# Designing a minibinder for an MPN domain-containing protein

Our target is an MPN domain-containing protein: MTYACSAATIGRLSEDIFAHARACHPQECCGLVILTPDDCQYRPCINTSPEPHRHFLITPEDYLSASAAGTIIALVHSHPDGPPELSPADKAAMRHSACSWWLVCGDSIYRFGDENELT

We start from this minibinder: QLLTKKELKELIKKMKKIKAEEFGMTEAEGEIVVKQLKRRFGDNATKEEVEKFFNASIHHSGN

Structure prediction before any mutation:
């Protein structure tokens, strides 16, 4: 099911996401957006990929910790030097996830997924 | 129901192969996931727990 958040909440999430992407640059950032009973939150994750300039790996511990704290509604990562597109590997991983994928590229966040493409 | 040590080793090998073939997970990335699995469960995991743990890893290997 697709979620709905207020414009103020979306703005705050975007600020947190951009700050994280800047802090990780030139490495890919990664993190998770969760929905709790009270709020939507961005949870930054540590990118544990051995090649973090072009790859990300969200570990099972970070994923499961976020899942215990709320419903994961989006996975976030950045392309510090790549196009605003999901790779074939990203698309495969997104199909197996239960959430939208948000991509930070430049000064924009591009949202992909199945949030309203059901049925 | 807990897996035997042999079954666990075989399932870990199977899951790493699946992640490599379907999602491009490298051997180095797979070893990170295995270390976390062992830290969380030791040798005391069910098939379902191992599969869930590997499926919780989110990986991007090319762009």
């Amino acid at each position: 099911m697709t979620y709905a958040c207020s414009a103020a909440t979306i703005g705050r999430l975007s600020e947190d996401i951009f700050a994280h992407a800047r802090a990780c640059h030139p490495q890919e950032c990664c993190g998770l957006v969760i929905l709790t009973p009270d709020d939507c939150q961005y949870r930054p994750c540590i990118n544990t990929s051995p090649e973090p300039h072009r790859h990300f790996l969200i570990t099972p511990e970070d994923y499961l910790s976020a899942s215990a704290a709320g419903t994961i509604i989006a996975l976030v990562h950045s392309h510090p030097d790549g196009p605003p597109e999901l790779s074939p590997a990203d698309k495969a991983a997104m199909r197996h996830s239960a959430c939208s994928w948000w991509l930070v590229c430049g000064d924009s966040i591009y949202r992909f997924g199945d949030e309203n493409e059901l049925t | 129901q807990l897996l035997t040590k042999k079954e666990l080793k075989e399932l870990i090998k199977k899951m790493k192969k699946i992640k490599a073939e379907e999602f491009g997970m490298t051997e180095a990335e797979g070893e990170i996931v295995v270390k976390q699995l062992k830290r969380r469960f030791g040798d005391n995991a069910t098939k379902e727990e191992v599969e869930k743990f590997f499926n919780a890893s989110i990986h991007h290997s090319g762009n």

Every structure and every change in binding here is a computed prediction, not a measurement.

## The helices and the adjoining loop

We begin with binder mutations F23I/V33P, which are predicted to diminish binding. In the starting design, F23 rests against target A92, A93 and H96, and V33 against target P60. The variant cannot be placed reliably on the target. Proline may disrupt the second helix, but we cannot separate the two mutations.

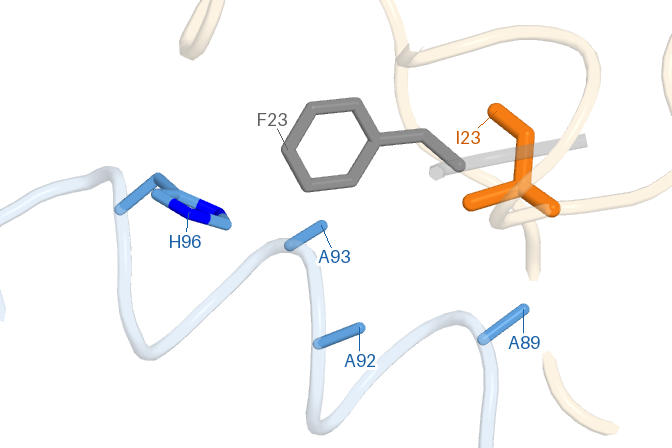
F23I near target A92, A93 and H96, with the old side chain gray, the new one orange and target residues blue. Here and below, any dashes link polar atoms that lie close in one sampled model; the text counts only contacts that most of the models share.

Next, G30L/S57A is predicted to boost binding greatly, and becomes the current lead. Binder S57, in a loop, only grazes the target, whereas alanine settles against target P60, plausibly a better match for that nonpolar ring. Binder position 30 makes no lasting contact before or after, though leucine could help by steadying the helix.

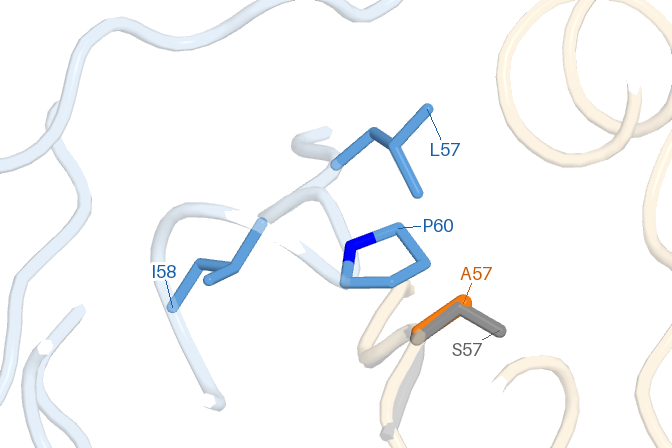
S57A beside target L57, I58 and P60.

The calculation strongly disfavors F23Y/A57Q. In the current lead, F23 touches target H96 and A57 touches target P60; the variant has no dependable bound arrangement. Glutamine may be too large for that spot, although the tyrosine could also be responsible.

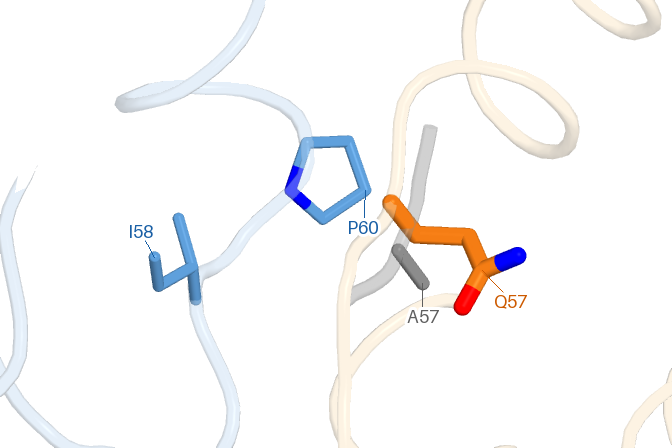
A57Q beside target I58 and P60.

Q36L/R39M is predicted to destabilize the complex severely. From the binder's second helix, Q36 hydrogen-bonds to target T59 and E61, and R39 forms a salt bridge with that same glutamate. Nonpolar side chains can do neither, which may be why no convincing complex emerges.

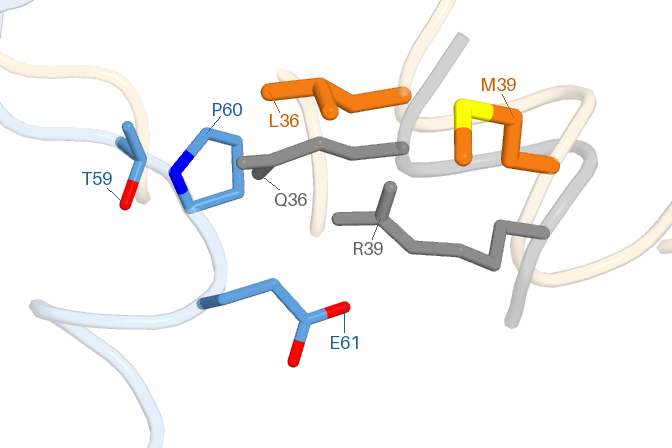
Q36L/R39M with target T59, P60 and E61.

With A56Y/N63W, predicted binding is essentially unchanged, so we keep the current lead. Tyrosine in the third helix meets target P60, Y63 and L64, just as alanine does. At the binder's tail, tryptophan trades a glancing contact with target R54 for contacts with H79 and P83, with no evident net benefit.

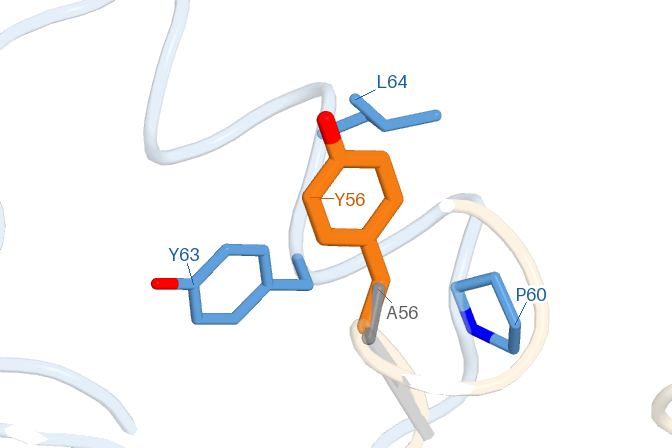
A56Y against target P60, Y63 and L64.

## Along the strand

I58R is computed to be neutral and is not retained. Arginine keeps the backbone hydrogen bond to target I58 and the contacts with target Y63 and L75. It loses target F56 and W101, but a new hydrogen bond to Y63 may compensate.

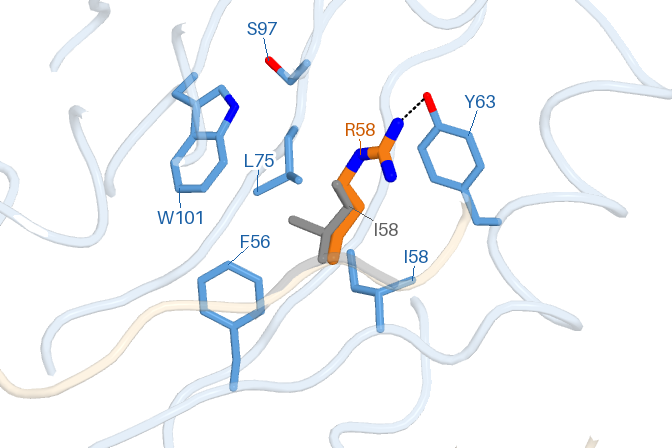
I58R among target F56, I58, Y63, L75 and W101.

One residue along, H59S is favored by the calculation, and we carry it forward. Histidine only brushes the target, while serine hydrogen-bonds to the backbone of target F56. Meanwhile binder H60 loses its own backbone bond to F56 and gains a bond to target E28, so the benefit may reflect a local rearrangement.

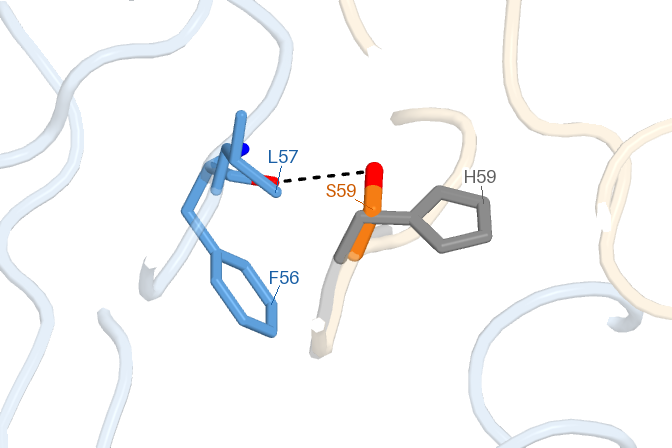
H59S beside target F56 and L57.

H60G/G62N is predicted to stabilize the complex, and both mutations join the current lead. Glycine gives up histidine's hydrogen bonds to target E28 and D90 but restores backbone pairing with target F56, as binder S59 lets go of it. N62 keeps the backbone bond to target R54, reaches target H79 and hydrogen-bonds to the backbone of target G82. Together, these gains seem to outweigh the losses.

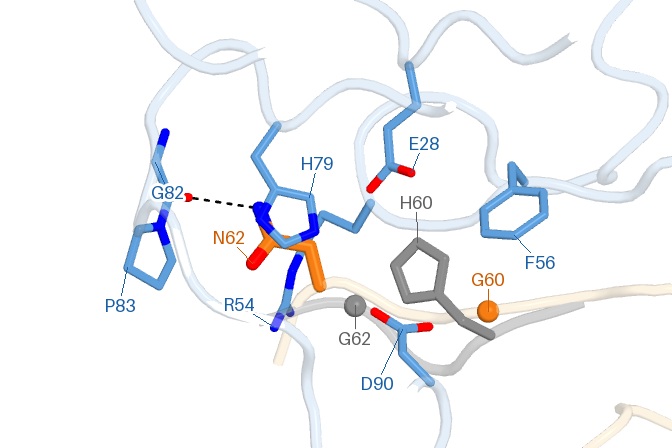
H60G/G62N with target E28, R54, F56, H79, G82 and D90.

## Helix and strand side chains

Back on the second helix, R39Y is computed to be unfavorable. The salt bridge to target E61 disappears, tyrosine finds no stable partner, and binder Q36 also loses a hydrogen bond to E61. This single mutation gives us good reason to think the charge pairing matters.

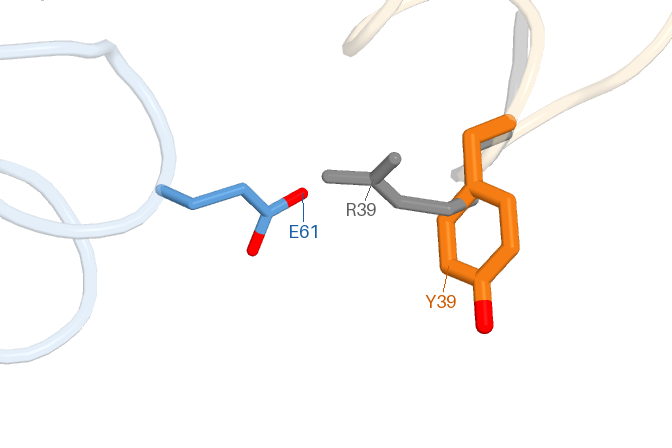
R39Y and target E61.

I58W/S61L makes little difference to predicted binding, and we set it aside. Tryptophan preserves the backbone pairing while exchanging target F56 and W101 for A93, H96 and S97. L61 still touches target H55 but lacks the backbone bonds that serine makes to target S87 and D90. Gains and losses may cancel.

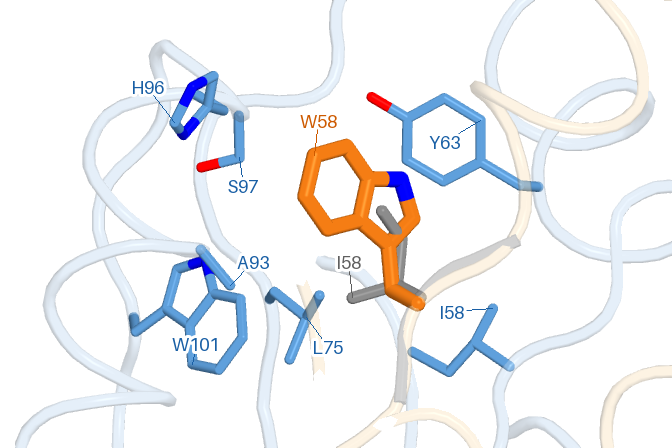
I58W among target Y63, L75, A93, H96 and S97.

A57S/G60H, which restores two starting residues, is predicted to diminish binding. Serine still touches target P60, and histidine keeps the backbone bond to target F56 while adding contacts with target A89 and D90. Elsewhere, contacts are both gained and lost, and they do not clearly explain the result.

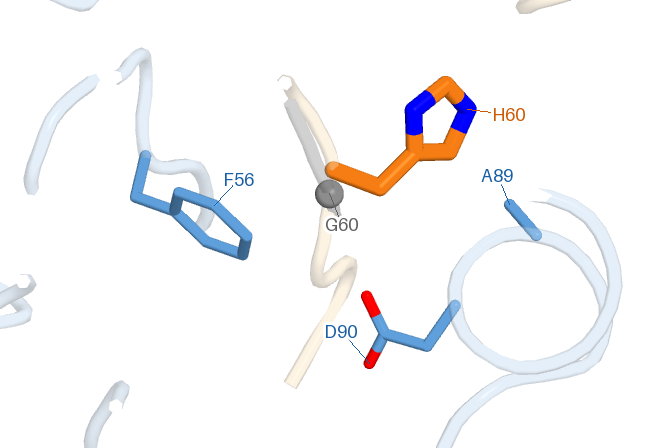
G60H near target F56, A89 and D90.

In the next trial, F53K/A57M is computed to be highly unfavorable. Binder F53 normally covers target P60 and L64, with A57 also against P60, but the variant's placement is uncertain. A charge on this nonpolar patch, crowding by methionine, or both could be the cause.

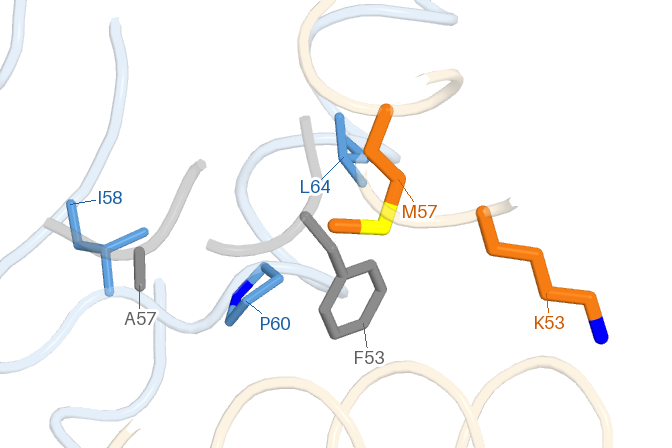
F53K/A57M overlaid on the earlier design's pose, with target I58, P60 and L64.

The calculation also disfavors F53V/N63Y. Valine retains target P60 but no longer reaches L64. Tyrosine, replacing a loosely engaged asparagine, lies against target P83, S87 and P88 and hydrogen-bonds to E85, while binder N62 loses its bond to target G82. Either loss might outweigh the new tail contacts.

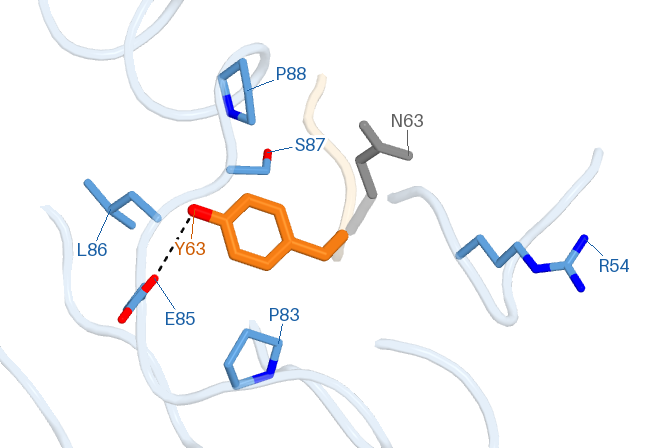
N63Y near target P83, E85, S87 and P88.

F23Q, in the first helix, is neither favored nor disfavored, so the current lead stands. Of target A92, A93 and H96, glutamine keeps only A93, while binder E22 picks up H96. The aromatic ring appears dispensable.

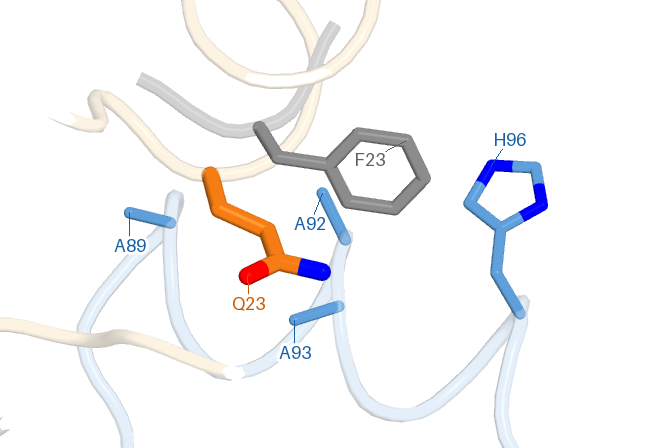
F23Q beside target A92, A93 and H96.

## Around target R54 and H55

I58K/S59F is predicted to boost binding, and we adopt it. Lysine loses target F56 and W101 but keeps the backbone pairing and the contacts with target Y63 and L75, presumably through its hydrocarbon stem. Phenylalanine leans on target H55, whereas serine touches target L57. Binder E29 also gains a hydrogen bond to H55. Better engagement of that histidine may explain the improvement, though neither mutation is tested alone.

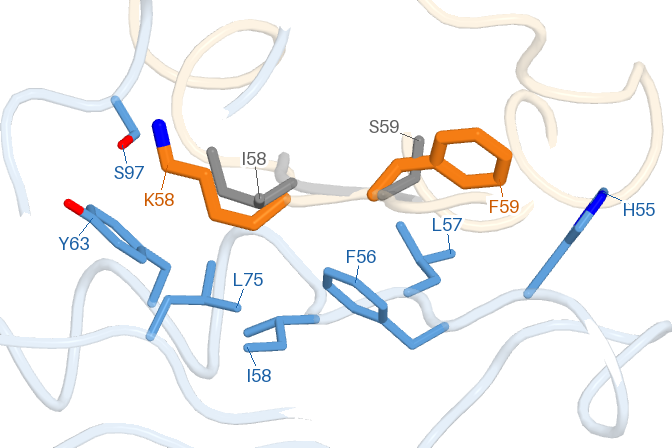
I58K/S59F with target H55, L57, I58, Y63 and L75.

E29L/N62W is predicted to destabilize the complex greatly. Leucine stays against target S49, P50 and L57 but cannot make glutamate's hydrogen bonds to target S49 and H55, and binder A28 and I32 lose touch with P50. Tryptophan adds contacts, including a hydrogen bond to target E28, yet forfeits the bond to target G82. Lost polar interactions at either site may account for the decline.

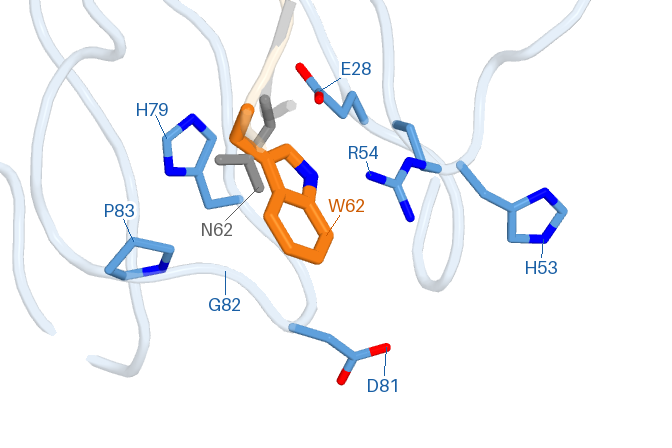
N62W among target E28, R54, H79, D81 and G82.

## The whole interface

Our best design is the one reached with I58K/S59F. Relative to the start it carries G30L/S57A/I58K/H59F/H60G/G62N, which together are predicted to boost binding greatly.

Its sequence is: QLLTKKELKELIKKMKKIKAEEFGMTEAELEIVVKQLKRRFGDNATKEEVEKFFNAAKFGSNN

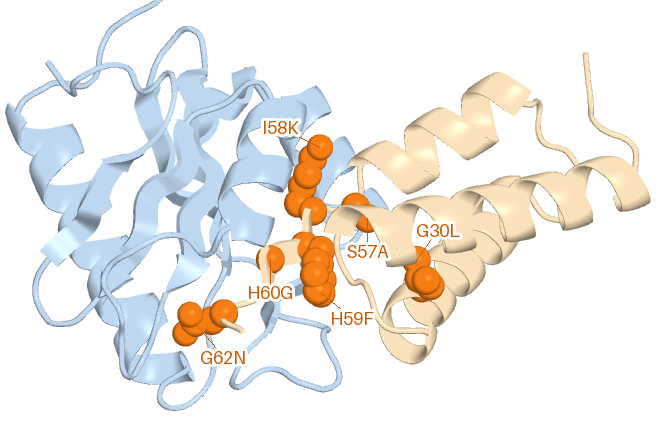
The final complex, with the target pale blue, the binder pale orange and side chains that differ from the start as orange spheres.

So what does this target want? On the binder's second helix, the predictions favor polar partners: E29 for target S49 and H55, Q36 for target T59 and E61, and a positive R39 for E61. Around target P60 and L64, they favor nonpolar cover from binder V33, F53, A56 and a small A57.

Along the binder's strand, they favor backbone pairing with target I58, F56 and R54, made by positions 58, 60 and, just beyond the strand, 62. Position 58 accepts varied side chains that reach target Y63 and L75, and the best combination follows it with an aromatic F59, a minimal G60 and a hydrogen-bonding N62. Binder position 23 tolerates glutamine, and larger residues at 63 show no net benefit.

The predictions argue most directly against losing the salt bridge at binder position 39. More tentatively, since these mutations come in pairs, they suggest avoiding proline at 33, nonpolar replacements at 29 and 36, a charged or smaller residue at 53, and bulk at 57 or 62.